# A minibinder against a Paenibacillus head-tail adaptor protein

The target was a head-tail adaptor protein from Paenibacillus, or possibly one domain of it. Its site comprised several β-strands and their adjoining loops, and the 85-residue binder faced it with strands of its own.

Target sequence: MVKTNMIVKVQRHSQRYNENNNPIGDPEFQDVATGVHAFVRYVTGQLRQEEPGLLPTSTHLVRMQNTVRVLRPNDPTLSKPDRIVLNGRPYQVDAIDDIQFPGLYQIQLSEDMR

Starting binder: MNLKNGILKLYPFKEEEYDDDEDEMATLGYFENKKAILNAWVMKYEGKFSYFVSVDPVDEIAKSIEVKSMEEAFKLFEKLIKEVQ

Structure prediction before any mutation:
């Protein structure tokens, strides 16, 4: 099994506001964390045999510290799921599992951001 | 340390308990209040231990700071806890 130690970003779709509480432009993905260390595994047929709970659409399985606030995809504050940028490409957060509570998350990512 | 409206949790960690060839992450300390989430933590990668403190302030970009040792991680962690209270 191959784990890759990567530096990733976490991004969130959100509306910015000025000091007078007026919106600045349209909602867009913005960095909420940078320089985040993560162990990344590509989802292969072999990994699916080892991890039966993987979603059919998952392309990556990520472990990282939960002090970086990655919101669950059904969080009511989100208009779109969070995304993680790795190797210059954004991937959608589809599921978050606690491995060490509090402290460590395992996150499932998919391609095809809409 | 006096904690007002915050949660602090510390985890025991010994490098000798991680003596296989598996890469791993572990938490050393976790602190959360209304202003920030802070984490002291360690990464084992290719047999080497690296120590970090992560800072996730409300309304600011979260970041991780690498430090020289576990002692330096706890020093910075405690300093940042005081700063966000």
């Amino acid at each position: 099994m191959v784990k890759t130690n990567m530096i990733v970003k976490v991004q969130r779709h959100s509306q910015r506001y000025n000091e007078n509480n007026n919106p600045i432009g349209d909602p867009e993905f913005q960095d909420v964390a940078t320089g985040v260390h993560a162990f990344v595994r590509y989802v292969t047929g072999q990994l699916r045999q080892e991890e039966p709970g993987l979603l059919p659409t998952s392309t990556h399985l990520v472990r990282m510290q939960n002090t970086v606030r990655v919101l669950r995809p059904n969080d009511p504050t989100l208009s779109k799921p969070d995304r993680i940028v790795l190797n210059g490409r954004p991937y959608q957060v589809d599921a978050i599992d606690d491995i060490q509570f509090p402290g460590l998350y395992q996150i499932q990512l998919s391609e095809d951001m809409r | 340390m006096n904690l007002k409206n915050g949660i602090l949790k510390l985890y025991p960690f010994k490098e000798e308990e991680y003596d296989d060839d598996e890469d791993e992450m572990a938490t050393l300390g976790y602190f959360e209040n209304k202003k920030a989430i802070l984490n002291a933590w360690v990464m084992k990668y290719e047999g080497k231990f690296s120590y970090f403190v992560s800072v996730d302030p409300v309304d600011e970009i979260a970041k991780s700071i690498e430090v020289k040792s576990m002692e330096e991680a706890f020093k910075l962690f405690e300093k940042l806890i005081k700063e966000v209270q």

All structures were computed, and each mutation's effect was inferred from the predicted interface rather than measured. Mutations were always in the binder, and each design was built on and compared with the reference, the best design up to that point.

## The sheet and its flanks

The first mutation, p.Asp56Asn in strand 4, replaced an aspartate that lay against target Thr67 and formed a salt bridge with target Arg69. Its predicted effect on binding was favorable, and it entered the reference. The asparagine kept the Thr67 contact and lost Arg69, so the contacts alone did not explain the gain.

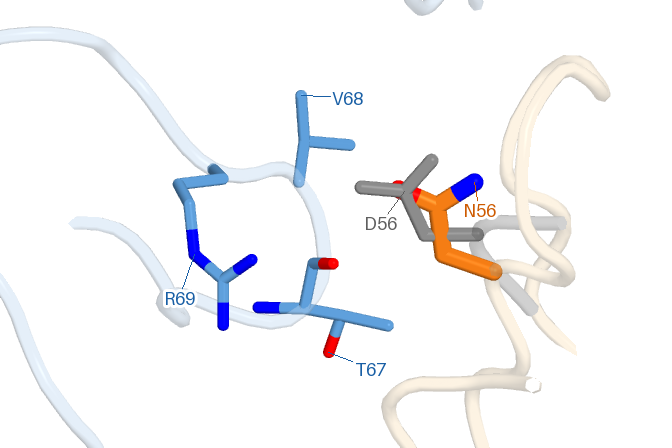
Close-up of p.Asp56Asn, with the old side chain gray, the new one orange, and target Thr67, Val68 and Arg69 blue. Only one of the repeated predictions is pictured each time, with dashes for its possible hydrogen bonds; the text counts only contacts that most of the models share.

Next, p.Phe52Leu replaced a strand 4 ring resting on target His37, and p.Ile61Leu altered a loop residue touching target Val32 and Ala33. All told, the variant was predicted to bind far more weakly and was dropped. It could not be placed reliably on the target. Both positions stayed hydrophobic, suggesting that shape mattered at one or both.

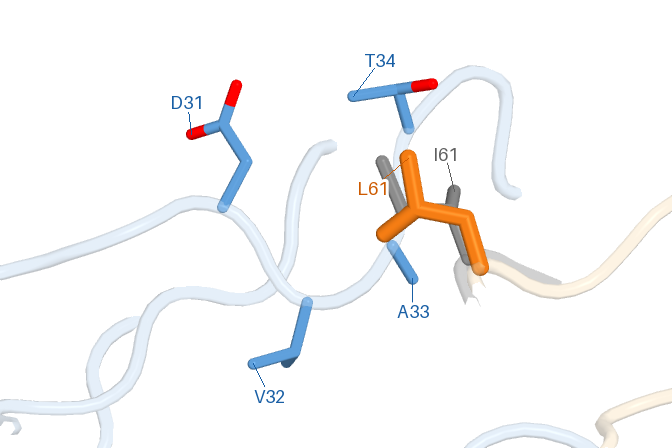
The p.Ile61Leu mutation, laid onto the earlier design's pose, beside target Asp31 through Thr34.

Another design combined p.Asp23Asn, p.Thr27Gln and p.Glu32Leu. Binder Asp23 had contacted target Lys3 and Phe39, binder Thr27 had hydrogen-bonded to target Gln65, Gln100 and Gly103, and binder Glu32 had made a salt bridge with target Arg69. In this variant, modelled binding was far weaker than in the reference, which stood. No dependable pose emerged, and no single mutation could be blamed.

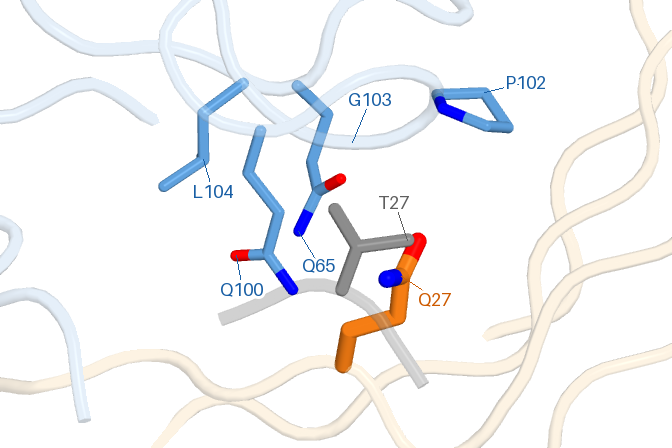
The p.Thr27Gln mutation with target Gln65, Gln100, Pro102, Gly103 and Leu104.

In strand 3, p.Asn39Glu replaced a hydrogen-bond partner of target Gln65 and Thr67, while p.Lys63Thr and p.Ser64Gln changed strand 5 residues with no lasting target contact. The computed effect was strongly favorable, and all three were carried forward. Binder Glu39 kept those hydrogen bonds and added packing against target Gln65, and binder Thr63 grazed target Thr34. Binder Gln64 reached target Val36 and hydrogen-bonded to the backbone and side chain of target His37. The longer side chains at 39 and 64 may have spanned the interface better, though their contributions were not separated.

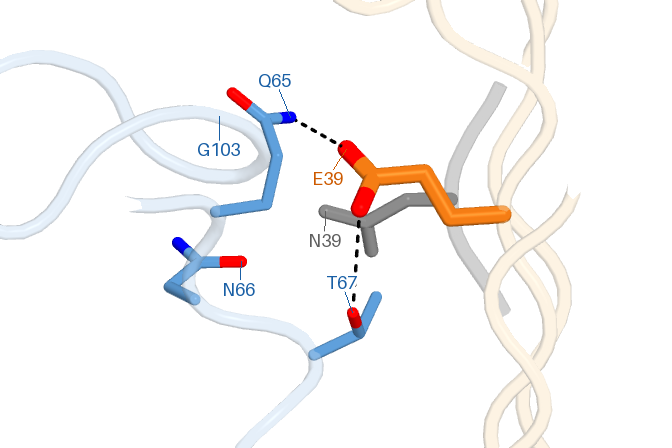
The p.Asn39Glu mutation with target Gln65, Asn66, Thr67 and Gly103.

## Around target Pro102 and Phe39

In strand 1, p.Tyr11Asp removed a ring lying against target Pro102. Overall, the variant was predicted to bind about as well as the reference and was not kept. The aspartate found no stable partner, but binder Thr27 now met the proline, perhaps compensating.

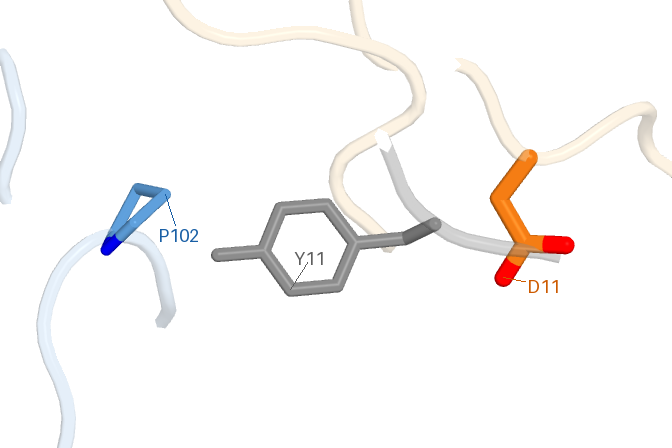
The p.Tyr11Asp mutation beside target Pro102.

With p.Tyr45Phe, the hydroxyl came off a strand 3 tyrosine that touched target Asn5 and Phe39 and hydrogen-bonded to the Asn5 backbone. Modelled binding was about as strong as in the reference, which was retained. The ring kept its packing, so the hydrogen bond appeared dispensable.

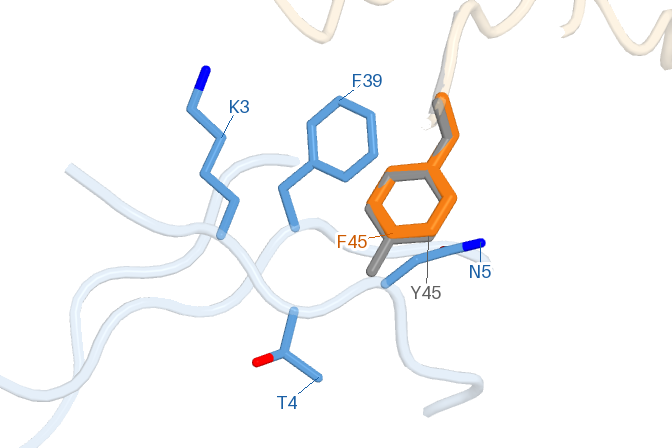
The p.Tyr45Phe mutation with target Lys3, Thr4, Asn5 and Phe39.

Strand 2 then received p.Glu24Asp, p.Met25Ser and p.Tyr30Arg. The glutamate had brushed target Phe39, the methionine had nestled among target His37, Ala38, Phe39, Met64, Gln65 and Leu104, and the tyrosine had covered target Thr67 and Pro102. The predicted effect was detrimental, and none was kept. Binder Asp24 remained marginal, while binder Ser25 and Arg30 hydrogen-bonded to target Gln65 and Asn66, respectively. These polar contacts probably could not repay the lost packing.

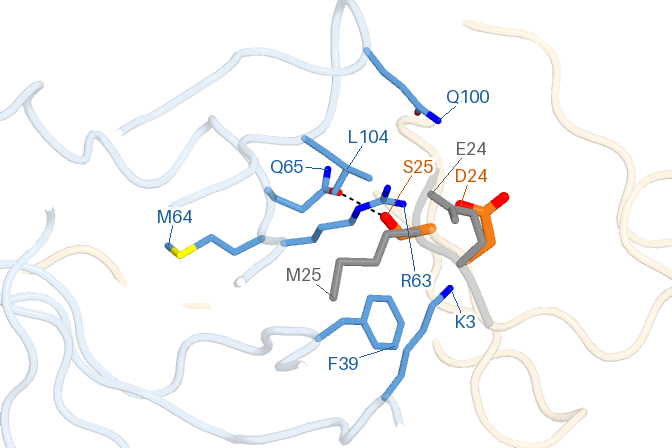
The p.Met25Ser and p.Glu24Asp mutations among target residues including Phe39, Arg63, Met64, Gln65 and Leu104.

## The strand pairing and the target's loops

On its own, p.Glu32Asp shortened the strand 2 side chain that paired with target Arg69. On balance, the variant was expected to bind much as before, and the glutamate stayed. The aspartate lost the salt bridge, which apparently contributed little.

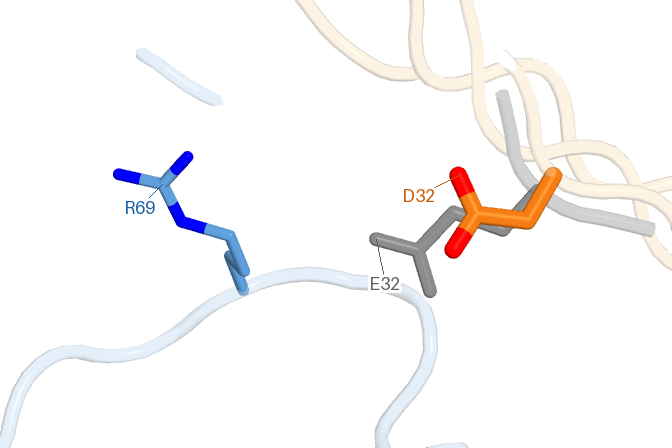
The p.Glu32Asp mutation beside target Arg69.

The next design paired p.Tyr45Ser, removing the ring on target Asn5 and Phe39, with p.Ala62Ser in strand 5. That alanine had touched target Ala33 and made backbone-to-backbone hydrogen bonds with target Val32 and Thr34. Predicted binding was stronger than in the reference, and both mutations were adopted. Binder Ser62 preserved the strand pairing, whereas binder Ser45 only skimmed the tyrosine's former partners. Neither observation explained the gain or showed which serine supplied it.

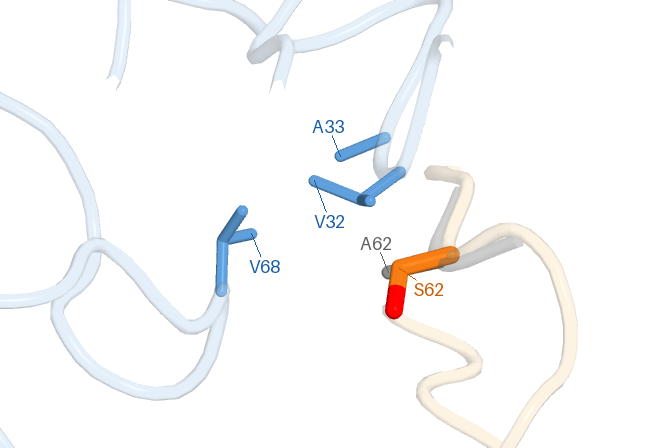
The p.Ala62Ser mutation with target Val32, Ala33 and Val68.

Then came p.Tyr11Phe at the contact with target Pro102, p.Ser62Ala at the strand pairing, and p.Gln64Asn at the contact with target Val36 and His37. Their computed effect was severely detrimental, and they were discarded. The pose was too uncertain to read. Since alanine had served at 62 earlier and position 11 had tolerated aspartate, shortened reach at 64 was the likeliest cause, though it was not tested alone.

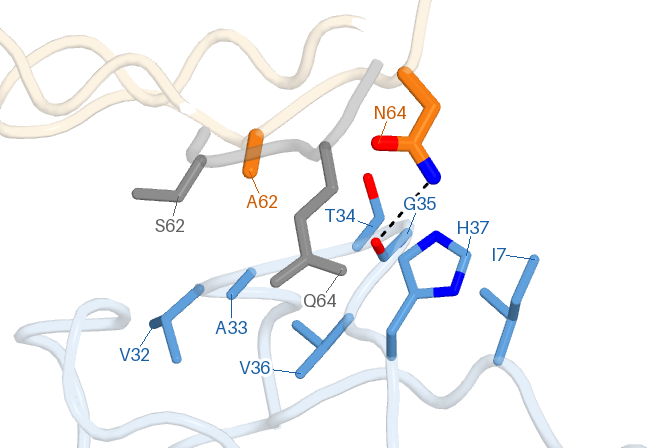
The p.Gln64Asn and p.Ser62Ala mutations with target Ile7 and Val32 through His37.

The single mutation p.Tyr30Glu replaced the ring lying across target Thr67, Phe101 and Pro102. All told, this variant was predicted to bind far more weakly, so the tyrosine stayed. The glutamate scarcely reached Thr67, and binder Met25, Thr27 and Trp41 each lost some packing. A charged side chain presumably suited this largely nonpolar patch poorly, consistent with the earlier arginine design.

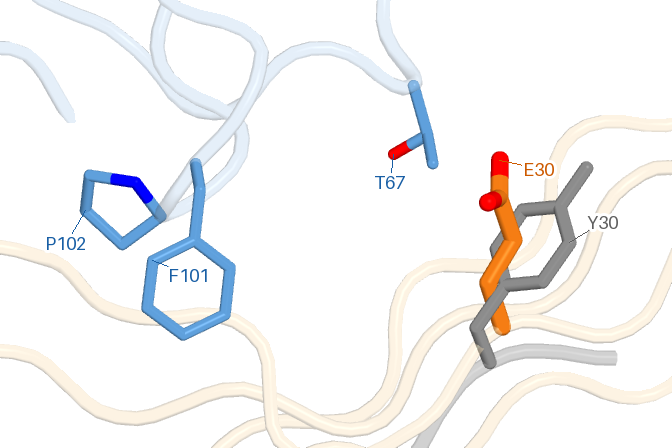
The p.Tyr30Glu mutation with target Thr67, Phe101 and Pro102.

Together, p.Ile61Val, p.Gln64Ser and p.Val67Ala trimmed strand 5 and its preceding loop. The isoleucine had touched target Asp31 and Ala33, and the glutamine target Val36 and His37, while binder Val67 had no regular target partner. Modelled binding was far weaker than in the reference, which stood. No trustworthy complex emerged. Lost reach at 61 or 64 was plausible, although earlier references had managed with serine at 64, and an effect of position 67 on the binder's fold remained possible.

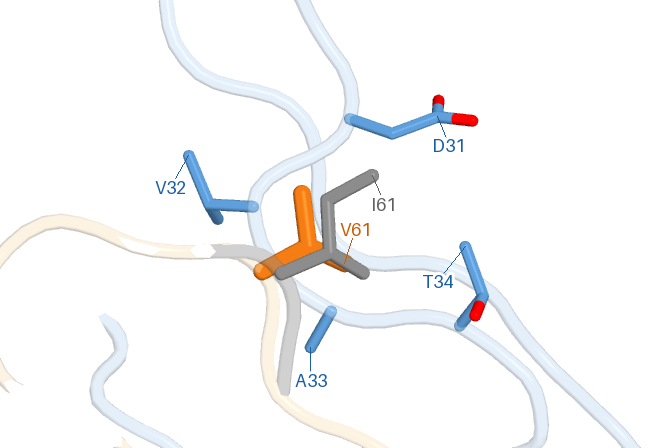
The p.Ile61Val mutation beside target Asp31, Val32, Ala33 and Thr34.

With p.Glu39Gln, the hydrogen-bond partner of target Gln65 and Thr67 lost its charge. The predicted effect was essentially neutral, and the glutamate was retained. Glutamine bonded to the same residues, suggesting that this position did not need a charge.

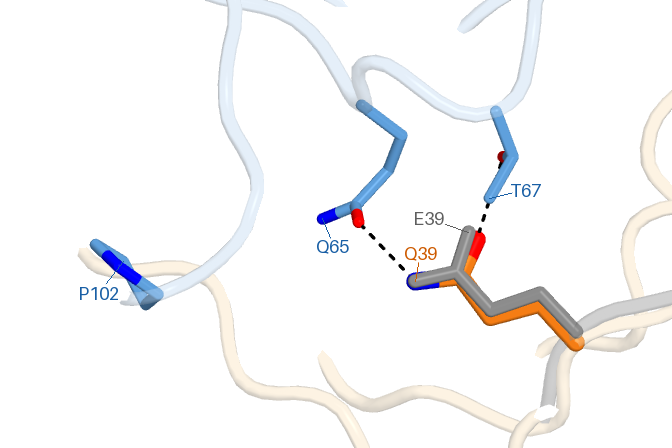
The p.Glu39Gln mutation with target Gln65, Thr67 and Pro102.

Back in strand 2, p.Thr27Tyr replaced a small residue resting on target Pro102. Overall, the variant was expected to bind more weakly and was set aside. The tyrosine hydrogen-bonded to target Gln65 and touched target Pro102 and Gly103, but binder Tyr11, Met25 and Trp41 lost contacts with target Pro102, Met64 and His37, respectively. Its bulk may have disturbed the surrounding fit.

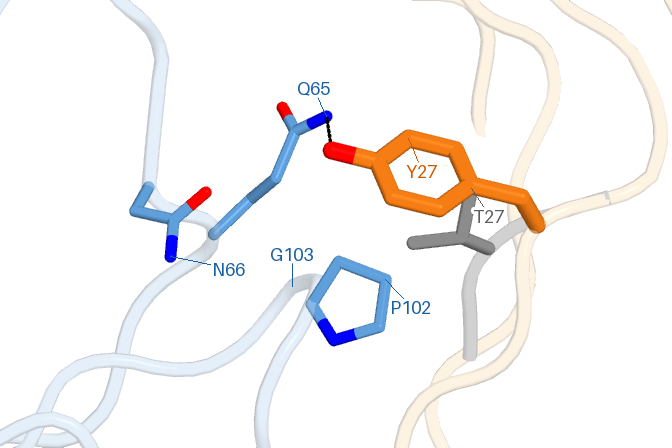
The p.Thr27Tyr mutation with target Gln65, Asn66, Pro102 and Gly103.

Another design joined p.Tyr30Glu with p.Glu60Ile and p.Ser62Glu. The tyrosine had covered target Thr67, Phe101 and Pro102, the loop glutamate had grazed target Val32, and the serine had paired with target Val32 and Thr34. Computed binding was far weaker than in the reference, and nothing was carried forward. The binder's placement was unresolved. Losing the tyrosine could have sufficed, so little could be inferred about the other mutations.

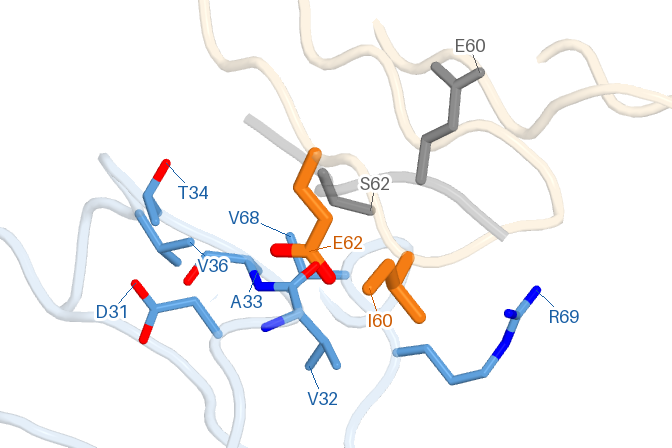
The p.Ser62Glu and p.Glu60Ile mutations, laid onto the earlier design's pose, with target Asp31 through Thr34, Val36, Val68 and Arg69.

## The face over target His37 and Phe39

In strand 3, p.Met43Tyr replaced a methionine touching target Asn5 and Phe39. Its predicted effect was strongly detrimental, and the methionine stayed. The tyrosine kept Phe39 but exchanged Asn5 for target Leu104, and the binder shifted, rearranging contacts elsewhere. The rigid ring probably could not fit where the flexible chain had.

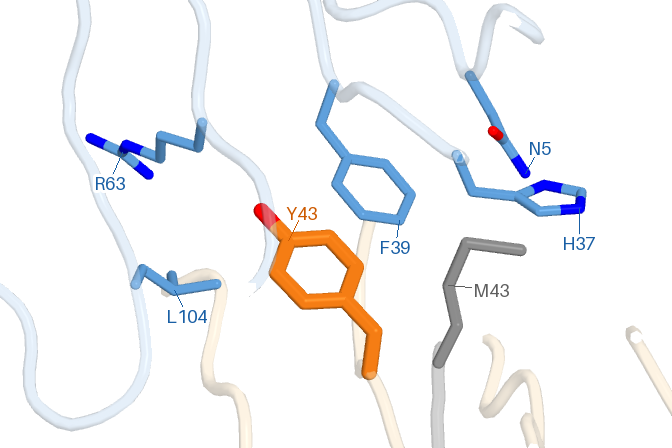
The p.Met43Tyr mutation with target Asn5, His37, Phe39, Arg63 and Leu104.

The mutations p.Tyr11Val, p.Lys44Arg and p.Phe52Leu changed residues that had, respectively, touched target Pro102, brushed target Phe39 and rested on target His37. All told, the variant was predicted to bind far more weakly and was dropped. The valine lost the proline, the arginine remained peripheral, and the leucine still met the histidine. Both designs containing p.Phe52Leu fared badly, hinting that an aromatic ring mattered there, but neither isolated it.

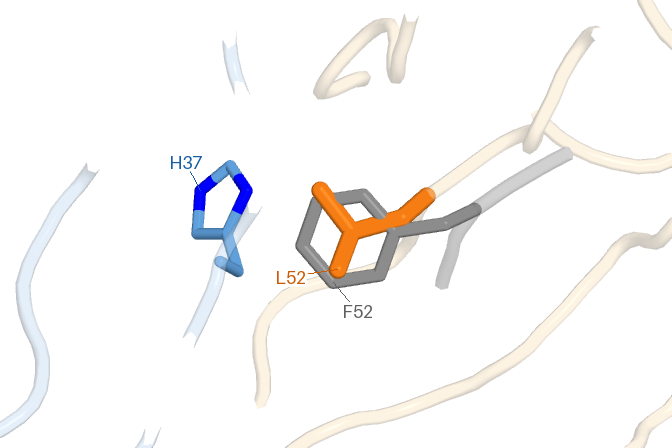
The p.Phe52Leu mutation beside target His37.

## The whole interface

The best design carried p.Asn39Glu, p.Tyr45Ser, p.Asp56Asn, p.Ala62Ser, p.Lys63Thr and p.Ser64Gln. Its interface was confidently modelled, and its predicted binding was far stronger than that of the starting binder.

Final binder: MNLKNGILKLYPFKEEEYDDDEDEMATLGYFENKKAILEAWVMKSEGKFSYFVSVNPVDEISTQIEVKSMEEAFKLFEKLIKEVQ

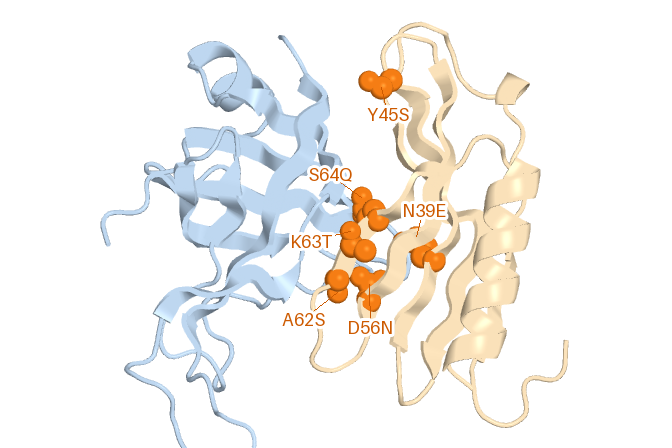
The whole final complex, with the target pale blue, the binder pale orange, and side chains that differ from the start as orange spheres.

The predictions favored a binder that combined close packing across its sheet with backbone pairing to target Val32 and Thr34. The clearest side-chain preferences were for binder Tyr30 over target Thr67, Phe101 and Pro102, a flexible methionine at 43 against target Phe39, and a compact residue at 27. Combined mutations pointed, less firmly, to a long hydrophobic side chain at binder position 25, an aromatic at 52, isoleucine at 61, and a glutamine at 64 long enough to reach the backbone of target His37.

Elsewhere on the binder, the models accepted glutamate or glutamine at 39 and a small residue at 62, and preferred asparagine to aspartate at 56. The tyrosines at 11 and 45 and the salt bridges to target Arg69 appeared expendable. The predictions argued against charge at 30, bulky rings at 27 or 43, and probably shorter side chains at 25 or 64.